The target is a bacterial high-potential iron-sulfur protein: MTKHTADTNRRRFIKLTVTGLAAAPLANAMFSGSAEAADMVSESEPTAVALKYKMDATKAPERKDKSAFCNNCSLYTGKPGDANGPCTVFGGKLVSSKGWCASWVKKA

The starting design is a 78-residue minibinder: PEEPLLEPLINLIRQKAPSADFAEVIFRIYENNKHLYSKRELKRIIRKLIRIAKRQPKSKKRRKILRVLRKMLRDVQQ

Backbone model:
Amino acid sequence: MTKHTADTNRRRFIKLTVTGLAAAPLANAMFSGSAEAADMVSESEPTAVALKYKMDATKAPERKDKSAFCNNCSLYTGKPGDANGPCTVFGGKLVSSKGWCASWVKKA
Amino acid sequence: PEEPLLEPLINLIRQKAPSADFAEVIFRIYENNKHLYSKRELKRIIRKLIRIAKRQPKSKKRRKILRVLRKMLRDVQQ
């Protein structure tokens, strides 16, 4: 009955950290409002094709305004600095923040 | 499986999130994509959207959306 119990608690925290690295499922659970409900929009799905959506706005040939990105679109509901965020026209599915689609509307 | 344009417009009609003028967005999407459809198809789509919008709770948003959808229907008939 040595002090091994205290060391075991520290090792459990390390295991939780490793489990945390494999934690895409746990991050989903912890972000229960956003990540669990939403998949990334694929450029090939019918709605994305109809709206000319590209994950990389510079590859969108119908984009005329070079400053237009999902992250400055009125329909984008993610945080400005996030890599991805929900978009209203895609039913809350995630779009690339540096993407673009034909439904883009400048955020007021 | 028929009309990939329809689902995005339905999402905007039903959307509760506030900051955009969804009526203007609906009209822009329609303008950018209307050339991909026949007039008959556009009329069918727009009339379905009107029925869906009428099912939404009464609001200023609902009124603006119905006004835009009727504007779109007139545009198709030209």

The site combines helical target residues, including Pro46, Thr47, Ala50 and Leu51, with loops that carry Lys52, Ser74, Leu75, Thr88 to Gly91 and Ala102 to Val105. The binder faces it mainly with its first two helices. Every structure and outcome here is computed, and none is measured. Each design is made from, and compared with, the best one so far, called the baseline. Edits always refer to the binder.

Which binds more strongly, Q15E+I29K+N32T or the baseline? The binder's loop residue Gln15 rests on target Thr88. In helix 2, Ile29 lies against target Leu51 and Ser103, and Asn32 grazes target Ala102.

Prediction: The baseline. The variant has no reliable placement on the target. A charged lysine beside Leu51 is a plausible cause, but the three edits cannot be separated.

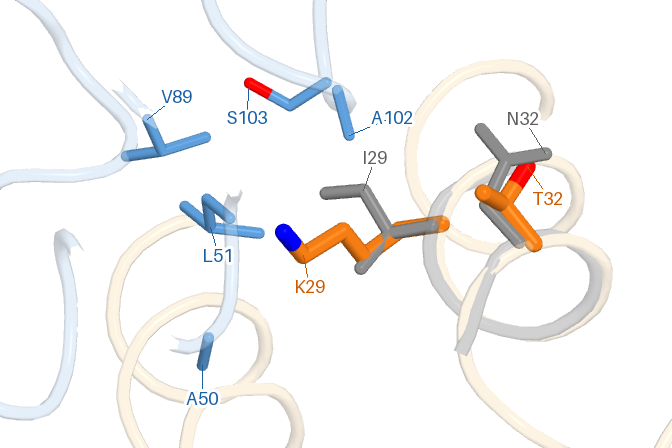
I29K and N32T overlaid on the baseline pose near target Ala50, Leu51, Ala102 and Ser103, with old side chains gray, new ones orange and target residues blue. Here and below, any dashes link polar atoms that lie close in one sampled model; the description keeps to bonds found in a majority of the models.

Is L9I better, worse or the same for binding? Leu9, in binder helix 1, makes no lasting target contact.

Prediction: About the same, so the baseline stays. Isoleucine makes no lasting contact either, which may explain the tolerance, although the pose shifts and binder Pro8 loses its contact with target Leu51.

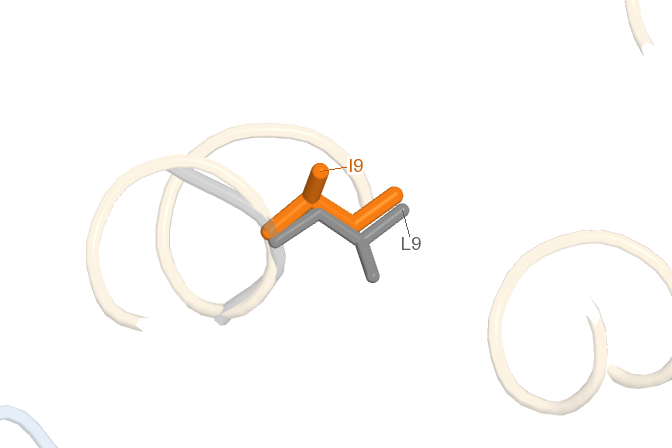
L9I, with no target residue near enough to draw.

Does A17R weaken the interaction? Ala17 sits in a binder loop without consistently touching the target.

Prediction: Yes, it weakens it. No convincing complex emerges. Arginine adds bulk and charge, but the contacts do not explain the loss.

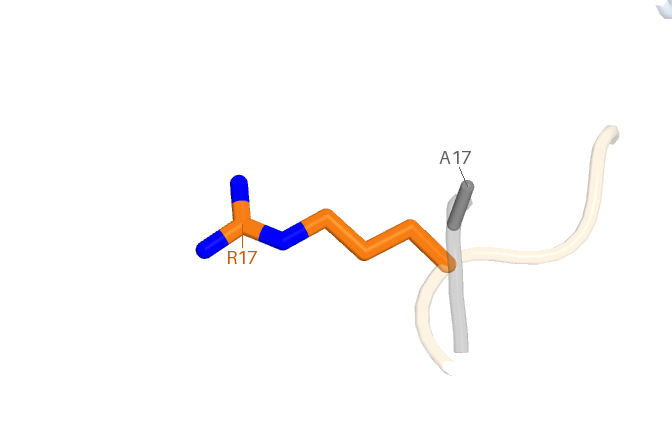
A17R, with no target residue within drawing range.

Does P8I+A20L+N32G hurt binding? Pro8 in helix 1 meets target Thr47 and Leu51, loop residue Ala20 brushes target Ser74 and Leu75, and Asn32 just reaches target Ala102.

Prediction: Yes, it hurts. The binder's position becomes uncertain. Larger side chains may crowd the interface, or glycine may loosen helix 2.

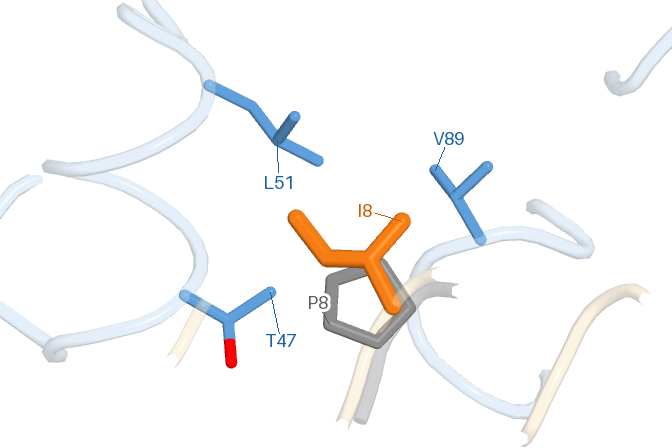
P8I overlaid on the baseline pose, with target Thr47, Leu51 and Val89.

Would dropping P4N+N11K+V25M mean missing a better binder? Loop residue Pro4 leans on target Pro46, Asn11 in helix 1 hydrogen-bonds to the backbone of target Val89, and Val25 in helix 2 touches target Val105.

Prediction: No, binding declines. The variant finds no dependable pose. Lysine may be too long to reproduce asparagine's hydrogen bond, though either other edit could contribute.

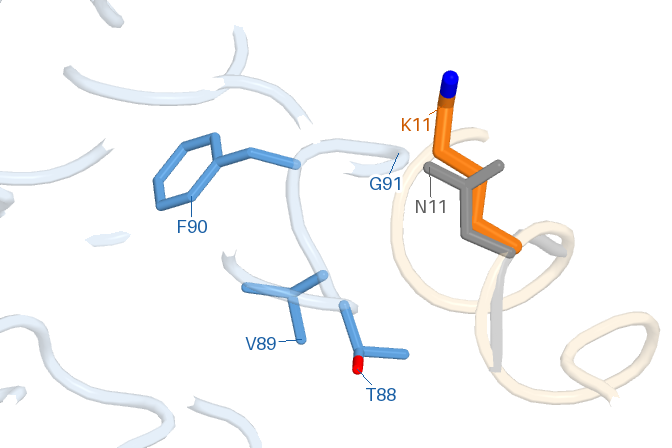
N11K overlaid on the baseline pose, with target Thr88, Val89, Phe90 and Gly91.

How does N11Y rate: helps, hurts or neutral? Here only the asparagine bonded to target Val89 changes.

Prediction: Hurts. The complex is no longer well defined. A short amide seems to suit this stretch of target backbone in a way that a bulky ring, and perhaps lysine, cannot match.

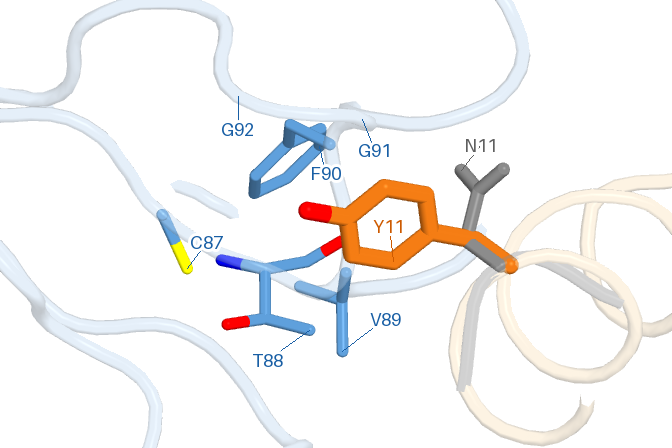
N11Y overlaid on the baseline pose, with target residues Cys87 to Gly92.

Which holds the target more tightly, V25K or the baseline? Binder Val25 makes a nonpolar contact with target Val105.

Prediction: The baseline. The lysine variant cannot be placed with confidence. Its length may crowd the site, and burying its charge would probably be costly.

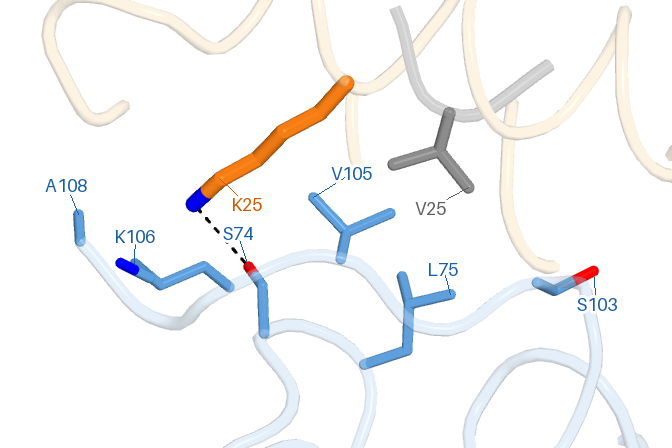
V25K among target Ser74, Leu75, Ser103 and Val105.

Is L12W+V25L+R28V better, worse or the same as the baseline? Leu12 in helix 1 nestles against target Leu75 and Val89. In helix 2, Val25 meets target Val105, and Arg28 hydrogen-bonds to the backbone of target Trp104.

Prediction: Worse. No clear binding arrangement remains. Two nonpolar side chains grow while a hydrogen-bond donor disappears, so both crowding and lost bonding are possible.

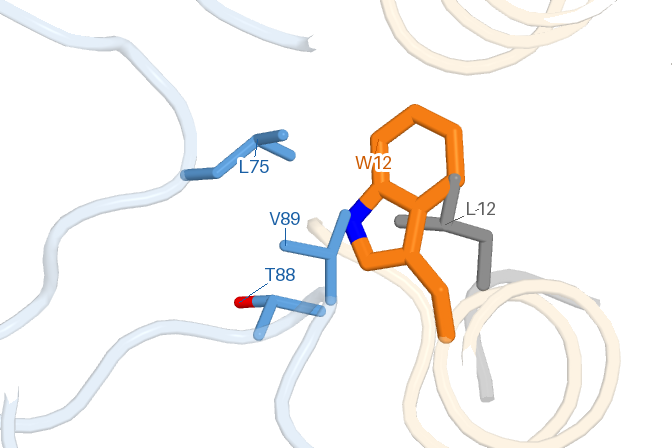
L12W overlaid on the baseline pose, with target Leu75, Thr88 and Val89.

Does R28Q alone weaken the interaction? It replaces the arginine that reaches the backbone of target Trp104.

Prediction: Yes, the interaction weakens. The pose is again unreliable. Glutamine can donate hydrogen bonds too, which suggests that arginine's reach or charged tip matters here.

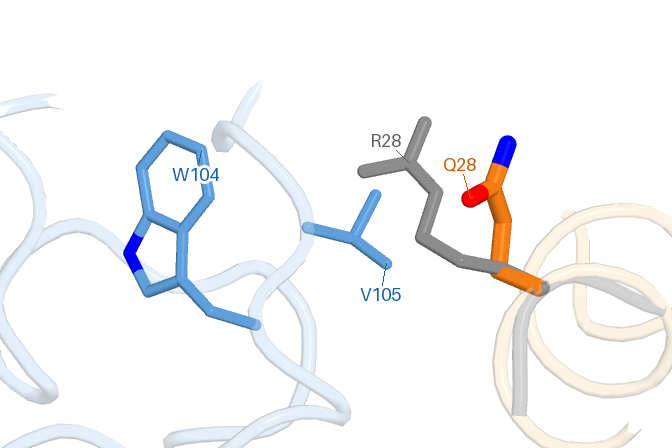
R28Q overlaid on the baseline pose, with target Trp104 and Val105.

Does V25Y hurt binding? An aromatic ring replaces the compact valine beside target Val105.

Prediction: Yes, it hurts. The variant lacks a trustworthy fit. Tyrosine is uncharged, so size may be the common problem: lysine, methionine and leucine are also larger than valine, although the last two appear only alongside other edits.

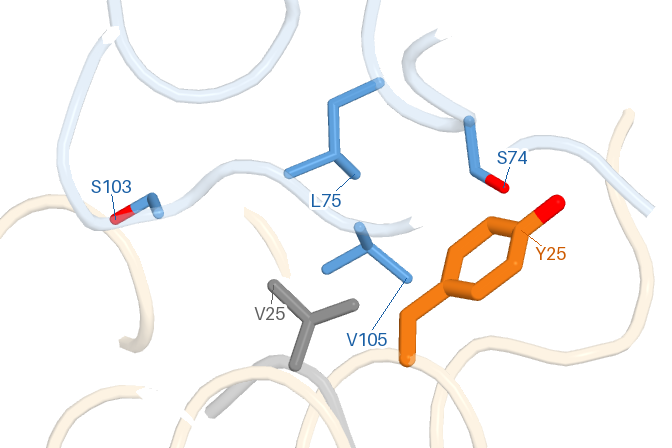
V25Y with target Ser74, Leu75, Ser103 and Val105.

Would leaving out I29W mean overlooking a better binder? Binder Ile29 sits against target Leu51 and Ser103.

Prediction: No, binding falls off. No settled pose is found. Tryptophan is hydrophobic too, but its broad rings probably need more room than this spot offers.

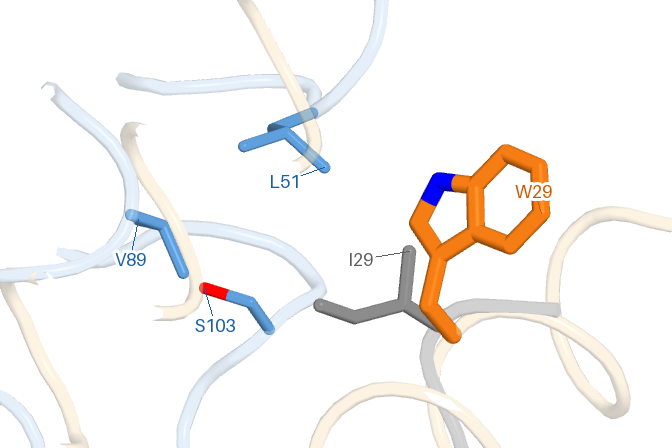
I29W overlaid on the baseline pose, with target Leu51, Val89 and Ser103.

Is L12F+A20F+F22V helpful, harmful or neutral? All three original residues meet target Leu75: Leu12 also touches target Val89, Ala20 skims Leu75 and neighboring Ser74, and Phe22 presses on Leu75 from helix 2.

Prediction: Harmful. The docking becomes doubtful. Redistributing aromatic bulk may spoil the fit around Leu75, even though every replacement is nonpolar.

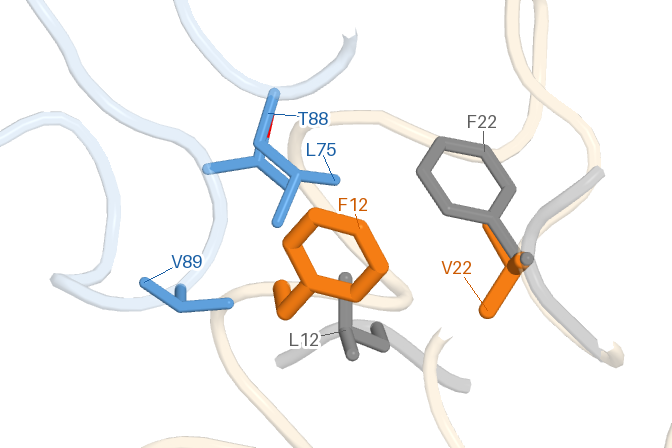
L12F and F22V overlaid on the baseline pose, with target Leu75, Thr88 and Val89.

Which binds more strongly, Q15A+L36E+K48R or the baseline? Gln15 rests on target Thr88, while Leu36 in helix 2 and Lys48 in helix 3 have no regular target partner.

Prediction: The variant appears stronger, and it becomes the baseline with all three edits. The pose shifts, Ala15 only grazes Thr88, and neither Glu36 nor Arg48 gains a lasting contact. A smaller residue at 15 may let the binder settle differently, but the other edits could act through the fold, so none earns the credit alone.

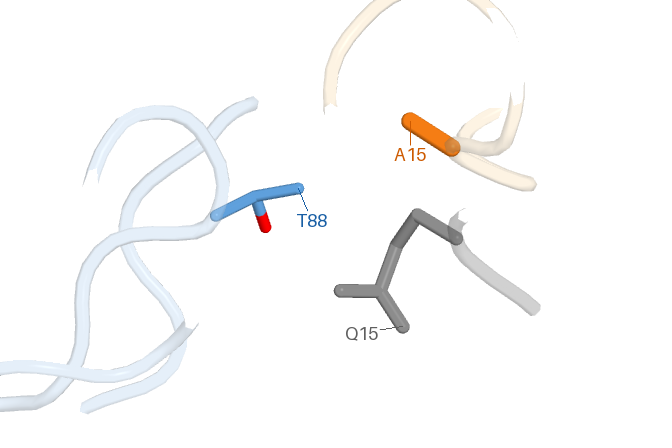
Q15A beside target Thr88.

Is I29A better, worse or the same as this new baseline? In the shifted pose, binder Ile29 still lies against target Leu51.

Prediction: Worse. The binder loses its well-defined placement, probably because alanine is too short to cover Leu51. Together with the tryptophan and lysine designs, this points to a medium-sized nonpolar residue at 29.

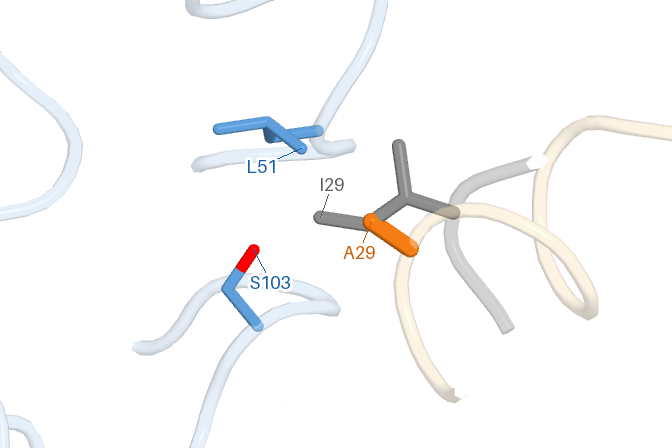
I29A with target Leu51 and Ser103.

Does N32L weaken the interaction? Asn32, about a turn along helix 2 from Ile29, makes only glancing contact with target Ala102.

Prediction: No, the interaction tightens greatly, and N32L joins the baseline. Leu32 lies against target Lys52. Lysine has a hydrocarbon stem beneath its charged tip, which likely gives leucine a nonpolar surface to cover. Leucine also favors helices more than asparagine does, or the threonine and glycine tried here in combinations.

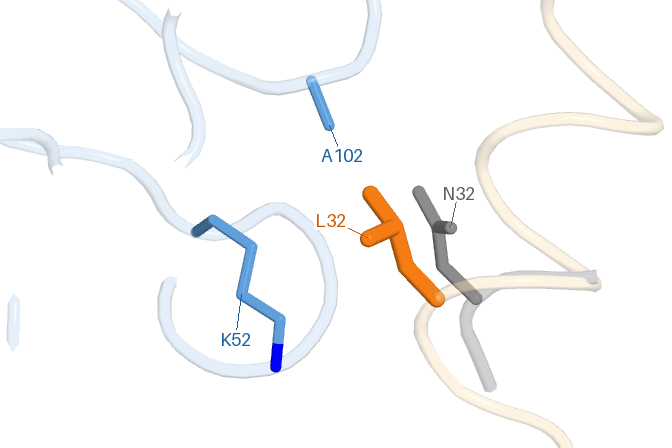
N32L with target Lys52 and Ala102.

Does P4H+L5F+A17T hurt binding? Pro4 contacts target Pro46, Leu5 in helix 1 brushes target Ala50, and Ala17 now lightly touches target Ser74.

Prediction: Yes, it hurts. His4 keeps the Pro46 contact, Phe5 still only brushes Ala50, and Thr17 skims target Ser74 and Thr88. These small differences do not explain the decline.

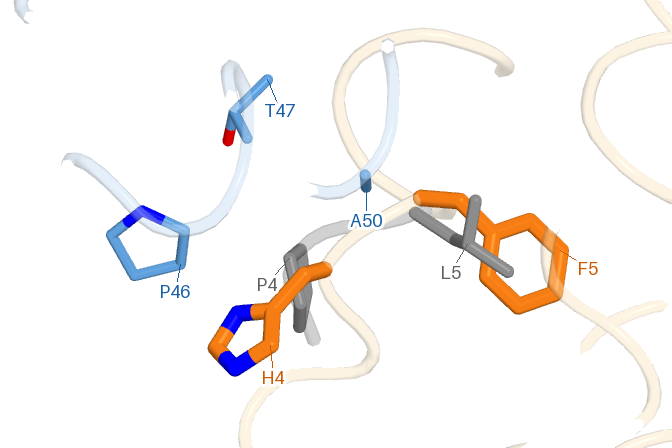
P4H and L5F with target Pro46, Thr47 and Ala50.

Would skipping P4Q mean missing a better binder? This edit changes only the proline that leans on target Pro46.

Prediction: No, it binds about the same, and Pro4 stays. Gln4 rests on Pro46 as well, suggesting that this contact does not require a proline ring from the binder.

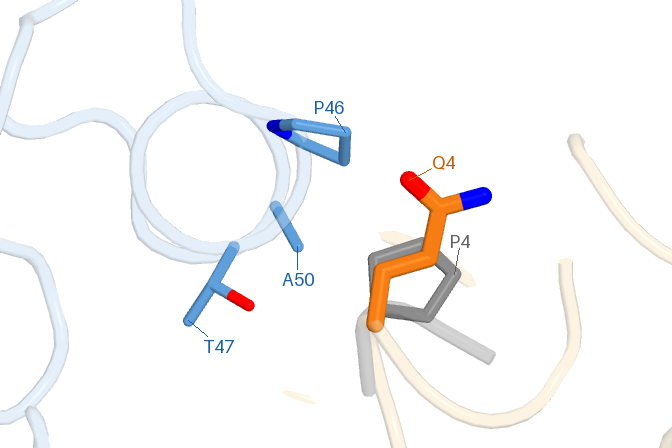
P4Q with target Pro46, Thr47 and Ala50.

How does K16P+A17R+V25A rate: helps, hurts or neutral? Loop residue Lys16 has no persistent contact, Ala17 grazes target Ser74, and Val25 now sits on target Ser103.

Prediction: Neutral, so the edits are not carried forward. Pro16 gains no steady contact, Arg17 hydrogen-bonds to the backbone of Ser74, and Ala25 keeps the Ser103 contact. Binder Leu32 also reaches target Glu62. Gains and losses may cancel. A17R alone is unfavorable in the starting design, so its effect seems to depend on the pose or the accompanying edits.

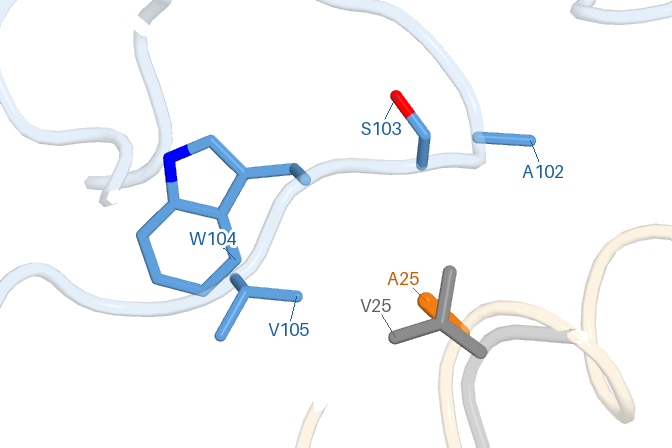
V25A with target Ala102, Ser103, Trp104 and Val105.

Which binds more strongly, L12K or the baseline? Binder Leu12 lies against target Leu75 and Val89.

Prediction: The baseline, by a wide margin. The variant yields no credible complex. Lysine probably brings a charge onto a nonpolar patch with nothing to compensate for the water it must shed.

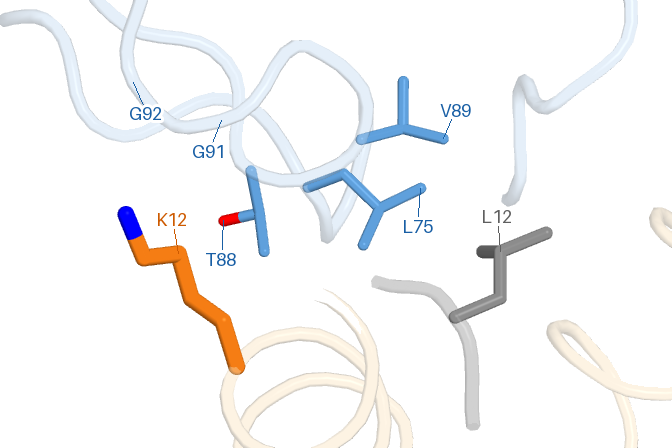
L12K overlaid on the baseline pose, with target Leu75, Thr88 and Val89.

The best design overall carries Q15A+N32L+L36E+K48R and is predicted to bind far better than the start, with a confidently modelled interface: PEEPLLEPLINLIRAKAPSADFAEVIFRIYELNKHEYSKRELKRIIRRLIRIAKRQPKSKKRRKILRVLRKMLRDVQQ

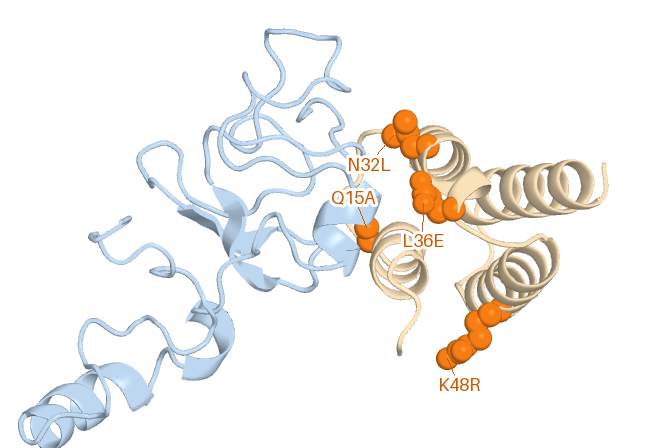
The final complex, with the target pale blue, the binder pale orange and the side chains that differ from the start as orange spheres.

For this target, the predictions favor a nonpolar face with closely matched side-chain sizes. Binder Leu12 covers target Leu75 and Val89, Ile29 covers target Leu51, Ala102 and Ser103, and Leu32, the only gain traced to a single edit, extends that face to target Lys52. Position 25, against target Ser103, appears to need something compact, such as valine or perhaps alanine. Binder Pro8 on target Thr47 and Leu51, Ala20 on target Val105, and Phe22 on target Leu75 and Val105 add to the surface, though none is tested alone.

The predictions also favor polar side chains that bond to the target's backbone: a short amide at Asn11 for target Thr88 and Val89, and a long donor at Arg28 for target Ala102 and Trp104. Binder Asn33, never edited, adds a bond to target Ala50. Positions 4 and 9 tolerate the single edits tried, and Ala15, Glu36 and Arg48 are supported only as a group. The changes to avoid, as modelled, are lysine at 12, large side chains at 25, much larger or smaller ones at 29, and giving up Asn11 or Arg28.